Client: The target is methylated-DNA--protein-cysteine methyltransferase: MFYRYLPSPLGPLLLAGDDQGLRMLHMDAAQPWELAEDWQPASNQLDDVARQLDQYFARQREQFEVRLAPQGTPFQREVWQALQRIPYGTTCSYGELAQAIGNPRSVRAVGTANGANPIAIIIPCHRVIGSNGTLTGFAGGIERKQILLELEGTWLI

The starting design is a 75-residue minibinder: MIRLVDFGYNEDDNFYYFEFEDDDGRYIVVLIDADEDDLDDPDNWEFYGRADDFDDDEKEEVVSMAADIVRRVRR

Computed backbone of the complex, before any changes:
Amino acid sequence: MFYRYLPSPLGPLLLAGDDQGLRMLHMDAAQPWELAEDWQPASNQLDDVARQLDQYFARQREQFEVRLAPQGTPFQREVWQALQRIPYGTTCSYGELAQAIGNPRSVRAVGTANGANPIAIIIPCHRVIGSNGTLTGFAGGIERKQILLELEGTWLI
Amino acid sequence: MIRLVDFGYNEDDNFYYFEFEDDDGRYIVVLIDADEDDLDDPDNWEFYGRADDFDDDEKEEVVSMAADIVRRVRR
């Protein structure tokens, strides 16, 4: 696993990936060196992902062109694939996401899977909100979710 | 063979969840409210994923496995 930190308006981001693709984007990155022992600093393997994230935060990129390799259960991966279809600058409800995966009553299970997203921002779990604009079920915390939505031009109540 | 691939407790909405997968790549998600006293009744469980691909005997099997885990964590 190759890793790097990236400064951002949300604080330091931790990126990690391998030859299969990007595996992790964590927004709650603490100090450097709180990593698994077999992880190695990236030389240039994550430079393209970092560049695209810089463009995104500068409002110069709305879509990512990154090979993703998130690890999870079959249900989690279906939810994360459905998340990737939510357009920049829009939102959907947990109920709409449940319907999109063919399990319209699975709102609670979908919320759990949304919160388990290992690749924040690029798999846009922040674009899922409660039907009245509530900001629940987001791994990076409510404040970071609000920052991401405001960056994308999405107005909240 | 049907095997457990994920389980947990959601504190915000007070439920247990389980995901099972078989050797053919079928998967089923089952949920139960944490306050439910009758864990052996399949009608008290919610079924998601590819649940329509599982018959009643298979659903009873996953409920039995999940119920055993809920009983252990309640103690």

What is the site like?

Consultant: The target offers Pro74, Phe75, Gln76, Glu78, Arg108, Ala109 and Thr112 on helices, and Thr73, Asn103, Arg105 and Ser106 on loops, mixing nonpolar surface with polar and charged groups. Nothing here is measured; every structure and outcome is a prediction. The starting design has no reliable placement on the target. It is our first template, meaning the best design so far, on which each round builds.

Client: What do the binder replacements E19M and Y48L do?

Consultant: Glu19 on strand 2 and Tyr48 on strand 4 have no dependable contacts to start from. The pair is predicted to impair binding, so the template stays. The variant's placement is also uncertain, leaving the result unexplained.

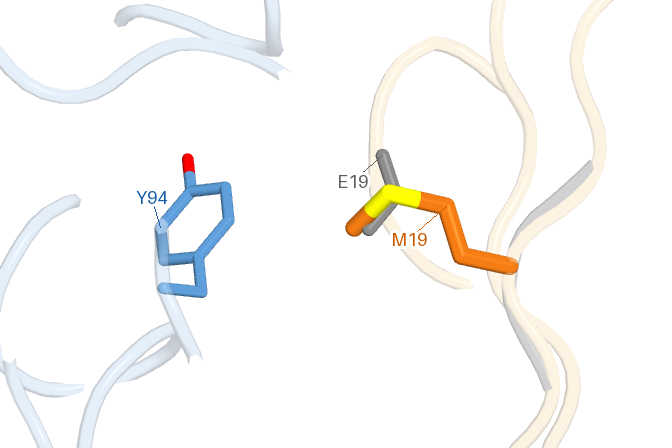
E19M near target Tyr94, with the old binder overlaid on the new pose, the old side chain gray, the new one orange and target residues blue. In every panel, a dashed line is a polar contact in that particular model; the discussion ignores those that don't recur across predictions.

Client: What about V5N?

Consultant: Val5, on strand 1, has no assignable partner yet. Predicted binding is about the same, and valine stays. Neither design is placed firmly enough to interpret.

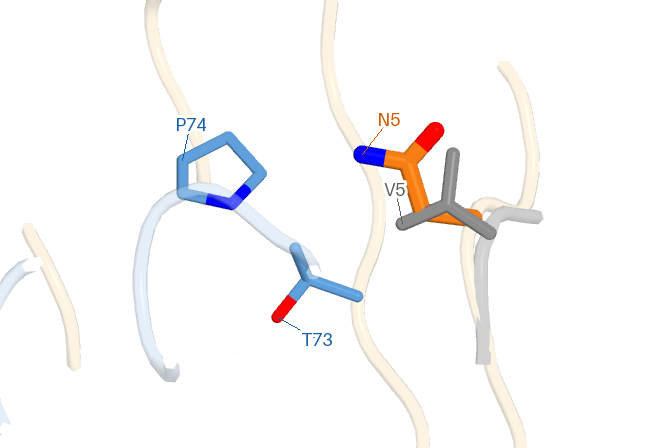
V5N beside target Thr73 and Pro74.

Client: And F15D with E19D?

Consultant: Phe15 and Glu19 both lie on strand 2, their contacts still undefined. This variant is less likely to bind, by the model, and is set aside. No trustworthy pose shows why.

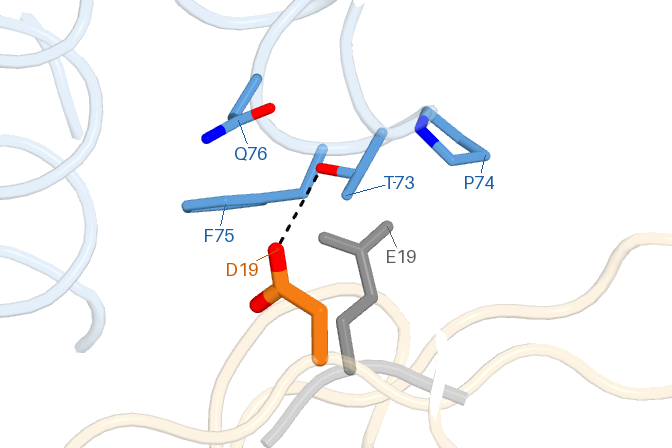
E19D with target Thr73, Pro74, Phe75 and Gln76.

Client: How do N14D and Y48H fare?

Consultant: Neither Asn14 on strand 2 nor Tyr48 has established contacts. Together the replacements are predicted to improve binding, and both enter the template. The binder now has a credible pose, with His48 against target Arg105 and Ser106, while Asp14 makes no lasting contact. A smaller, polar ring may suit that loop, but this round cannot separate the two changes.

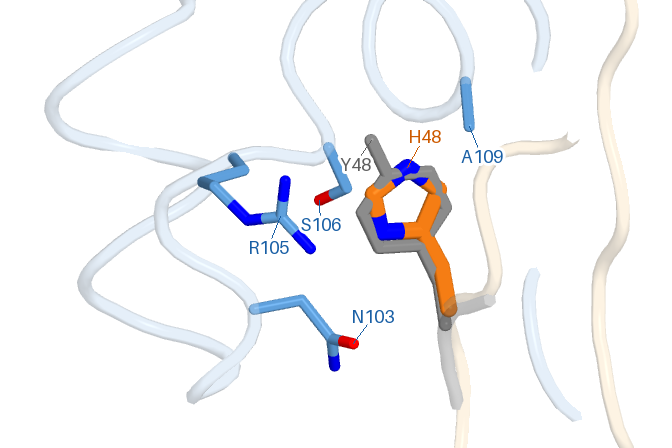
Y48H among target Asn103, Arg105, Ser106 and Ala109.

Client: What happens with D13N and G49N?

Consultant: Both sit in binder loops. Asp13 grazes target Arg108, and Gly49 makes a backbone hydrogen bond to target Asn103. The variant is expected to be a much weaker binder and is dropped. Its placement becomes uncertain. Perhaps the loop needs glycine's backbone freedom, or the charge near the arginine matters.

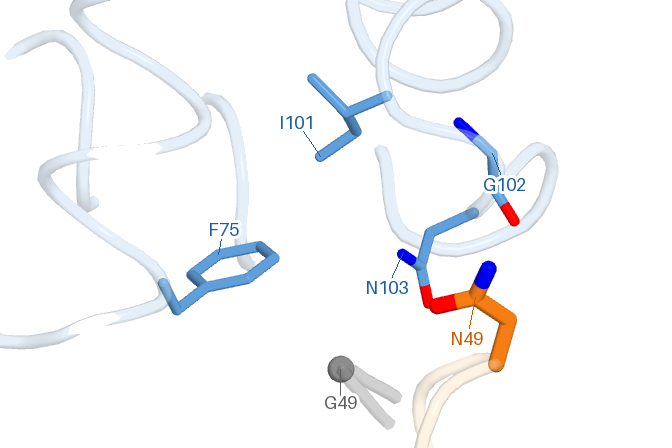
G49N overlaid on the earlier pose, near target Phe75 and Asn103.

Client: And E19Q with L31E?

Consultant: Binder Glu19 rests against target Thr73 and Phe75, hydrogen bonding to the threonine and to the phenylalanine's backbone. Leu31, on strand 3, touches target Ala109. The pair is predicted to impair binding severely, so the template holds. No clear pose survives. A charge beside alanine's methyl group could be costly, as could neutralizing the glutamate.

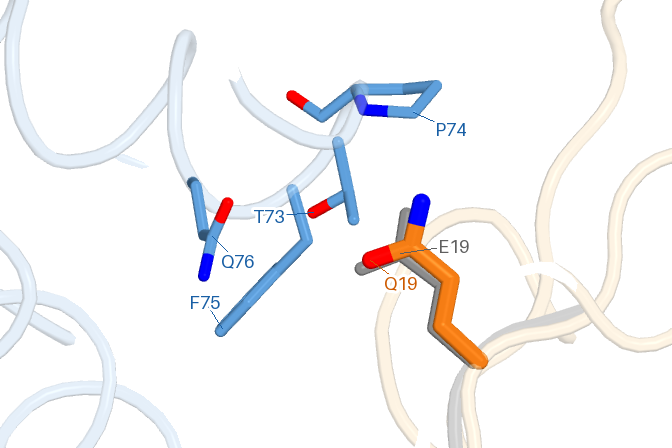
E19Q overlaid on the earlier pose, by target Thr73 and Phe75.

Client: What of E19V with V29W?

Consultant: Glu19 has those same contacts, and Val29 on strand 3 leans on target Phe75. This design is predicted to bind far more weakly and is discarded. Its contacts cannot be trusted. Valine lacks glutamate's hydrogen bonding group, and tryptophan may crowd the target's ring; either could be responsible.

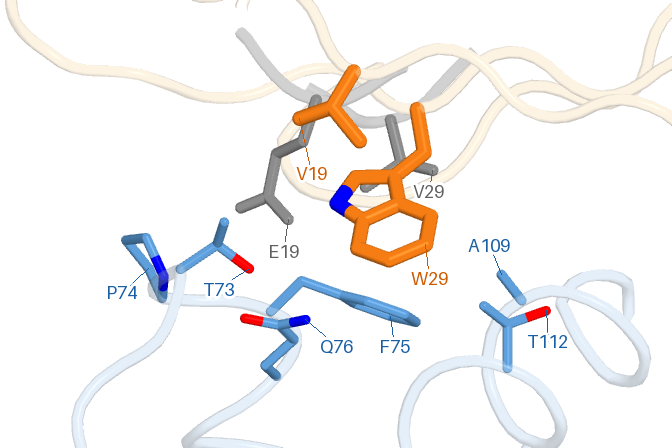
V29W and E19V around target Thr73, Phe75 and Ala109.

Client: How about Y27R and G49M?

Consultant: Tyr27, on strand 3, lies against target Pro74 and Phe75 and hydrogen bonds to target Glu78. Gly49 has its backbone link to target Asn103. By the model, the variant is far less likely to bind, and neither change is kept. It has no settled pose. Arginine might complement the glutamate, but probably replaces aromatic packing poorly, and the loop again loses its glycine.

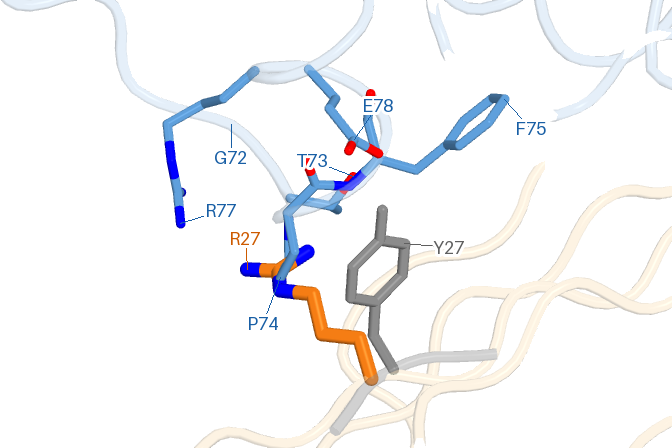
Y27R overlaid on the earlier pose, near target Pro74, Phe75 and Glu78.

Client: What do D13E and H48Y give?

Consultant: Binder Asp13 only brushes target Arg108, while His48 meets target Arg105 and Ser106. The result is expected to be a weaker binder, leaving the template unchanged. The placement is uncertain again. Taken with the Y48H round, this suggests histidine suits the position better than tyrosine, though both comparisons include a second replacement.

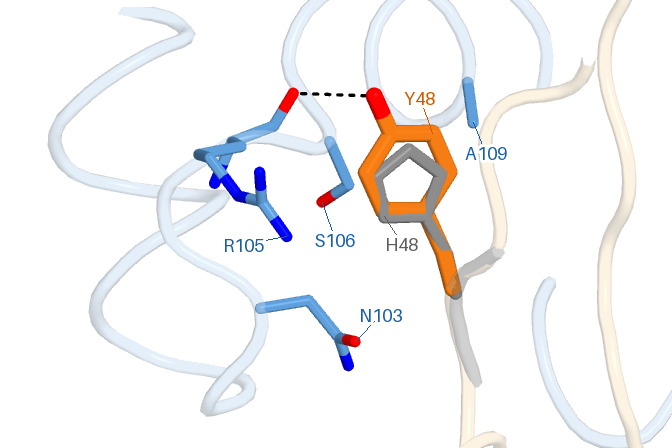
H48Y beside target Asn103, Arg105, Ser106 and Ala109.

Client: And D33Q alone?

Consultant: Asp33, on strand 3, forms a salt bridge with target Arg108. Glutamine is predicted to impair binding, so aspartate stays. The variant lacks a dependable pose, plausibly because a neutral amide cannot replace the charge pairing.

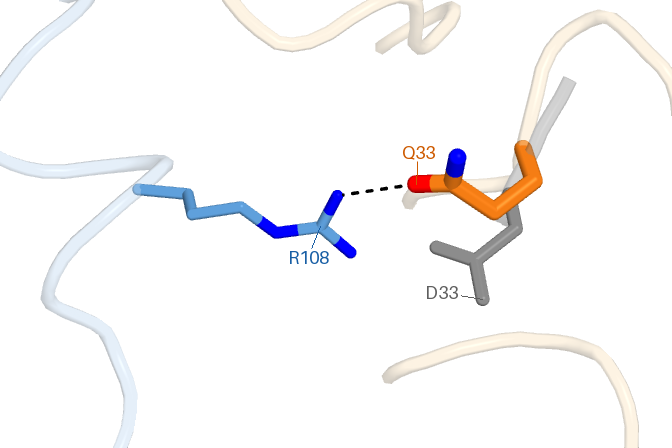
D33Q next to target Arg108.

Client: What does G8V do?

Consultant: Gly8, on strand 1, has no consistent target contact. With valine the design is predicted to bind far more tightly, and it becomes the template. Val8 presses against target Thr112, and binder Tyr17 gains contacts with target Phe75 and Ala109. Valine probably fills space that glycine leaves empty, and its branched side chain may also steady the strand.

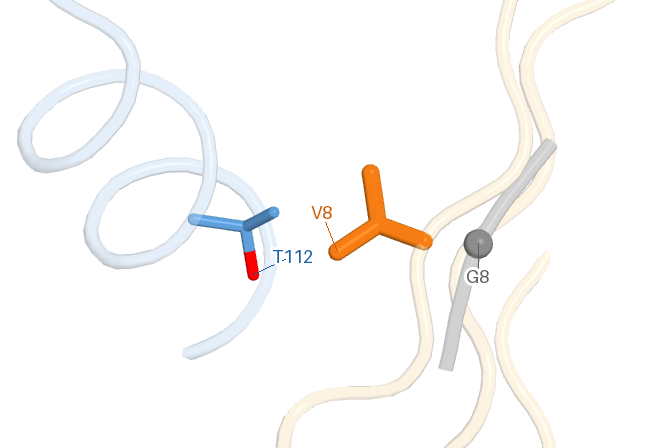
G8V next to target Thr112.

Client: How does F15K fare?

Consultant: Binder Phe15 lies along target Arg108. Lysine makes the design much less likely to bind, by the model, and is not adopted. No reliable pose remains. An aromatic face can cradle arginine, whereas another positive charge probably repels it.

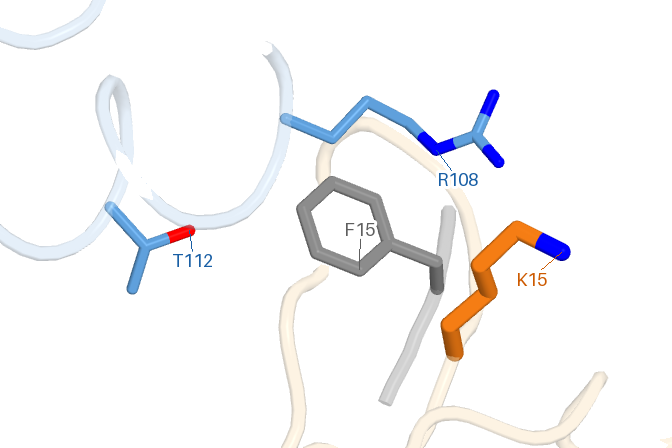
F15K with target Arg108 and Thr112.

Client: And F15Q with Y17Q?

Consultant: Phe15 covers target Arg108, and its strand 2 neighbor Tyr17 touches target Phe75, Ala109 and Thr112. Replacing both is predicted to impair binding greatly, so the template stands. The placement is unresolved. Flexible amides likely lack the broad packing surface of rings, though each one's share is unknown.

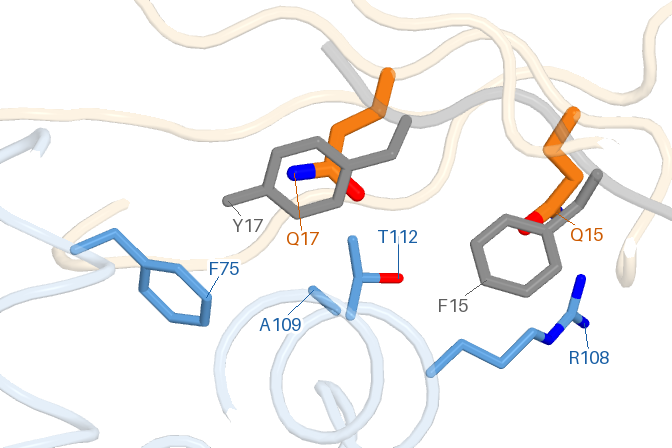
Y17Q and F15Q among target Phe75, Arg108, Ala109 and Thr112.

Client: What about F15M with E19A?

Consultant: Binder Phe15 contacts target Arg108, and binder Glu19 holds target Thr73 and Phe75. This is expected to be a far weaker binder and is not carried forward. No contacts can be assigned. Methionine may imitate the ring poorly, or alanine's missing hydrogen bonds may account for the loss.

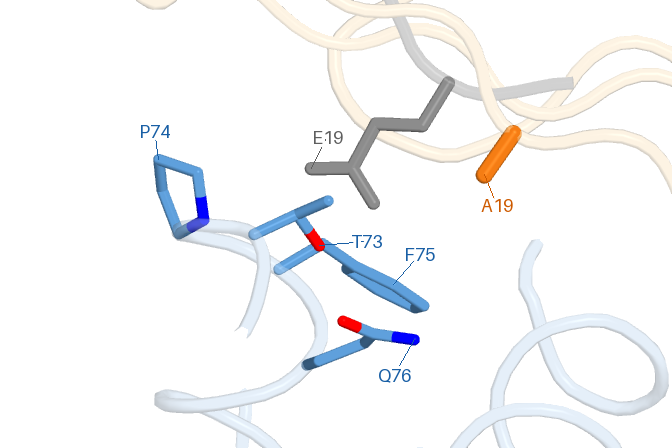
E19A by target Thr73, Pro74, Phe75 and Gln76.

Client: What comes of D6N and Y17H?

Consultant: Asp6, on strand 1, touches target Thr73 and hydrogen bonds to target Gln76. Tyr17 spans target Phe75, Ala109 and Thr112. The pair is predicted to improve binding, and both join the template. Asn6 only skims those two partners, His17 keeps Ala109 and Thr112 but loses Phe75, and binder Glu19 loses its bond to that residue's backbone. These thinner contacts do not explain the gain, and neither replacement can be credited alone.

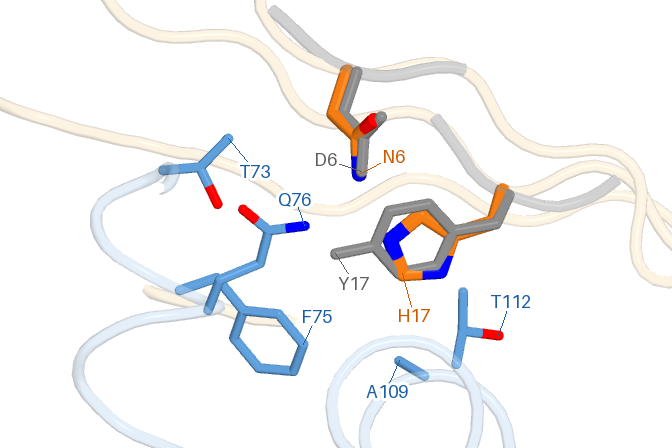
Y17H and D6N with target Thr73, Phe75, Gln76, Ala109 and Thr112.

Client: And H17R?

Consultant: Binder His17 sits against target Ala109 and Thr112. The arginine variant is predicted to bind much more weakly, so histidine remains. The pose becomes unreliable. A long, positive side chain may fit badly over these small residues, close to target Arg108.

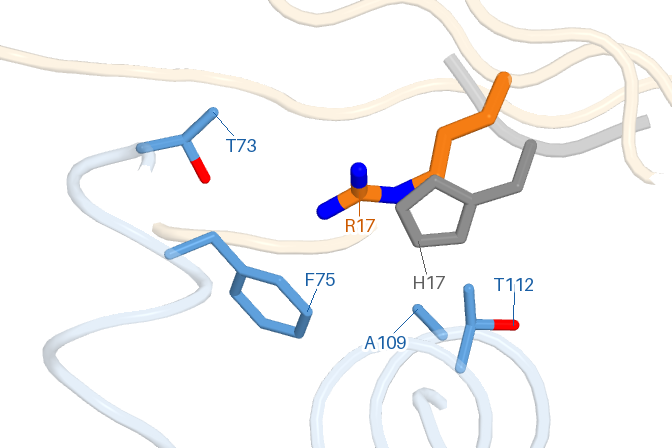
H17R near target Thr73, Phe75, Ala109 and Thr112.

Client: Which design comes out best overall?

Consultant: The one carrying D6N, G8V, N14D, Y17H and Y48H. It has a confidently modelled interface and is expected to be a far stronger binder than the start: MIRLVNFVYNEDDDFYHFEFEDDDGRYIVVLIDADEDDLDDPDNWEFHGRADDFDDDEKEEVVSMAADIVRRVRR

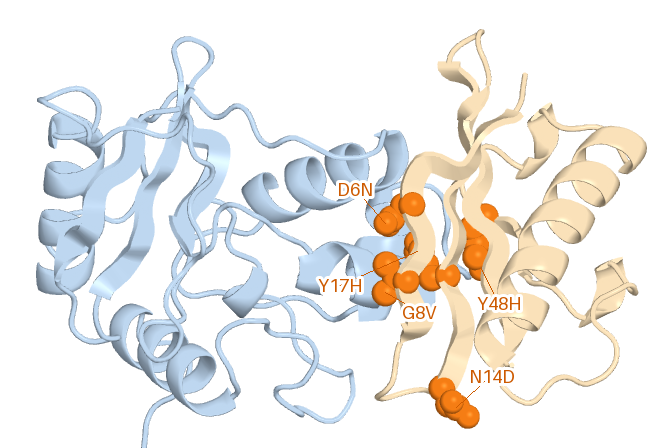
The whole final complex, with the target pale blue, the binder pale orange and side chains that differ from the start as orange spheres.

Client: So what does this target want from a binder?

Consultant: The predictions favor a sheet with compact packing at its center: Val8 and His17 against target Thr112, His17 and Leu31 against target Ala109, and Tyr27 and Val29 against target Phe75. Around target Arg108 they favor an aromatic ring and negative charge, supplied by Phe15 and Asp33. Single replacements support positions 8, 15, 17 and 33 most directly.

Paired replacements suggest keeping Glu19 to hydrogen bond with target Thr73, His48 by target Arg105 and Ser106, and Gly49 by target Asn103. The final model also has salt bridges from binder Glu46 to target Arg108 and binder Arg50 to target Glu78, plus a hydrogen bond from binder Asn10 to target Thr112, all untested by replacement.

The predictions disfavor positive side chains at 15 and 17 and losing the charge at 33. Less certainly, they also disfavor bulk at 29 or 49 and charge at 27 or 31.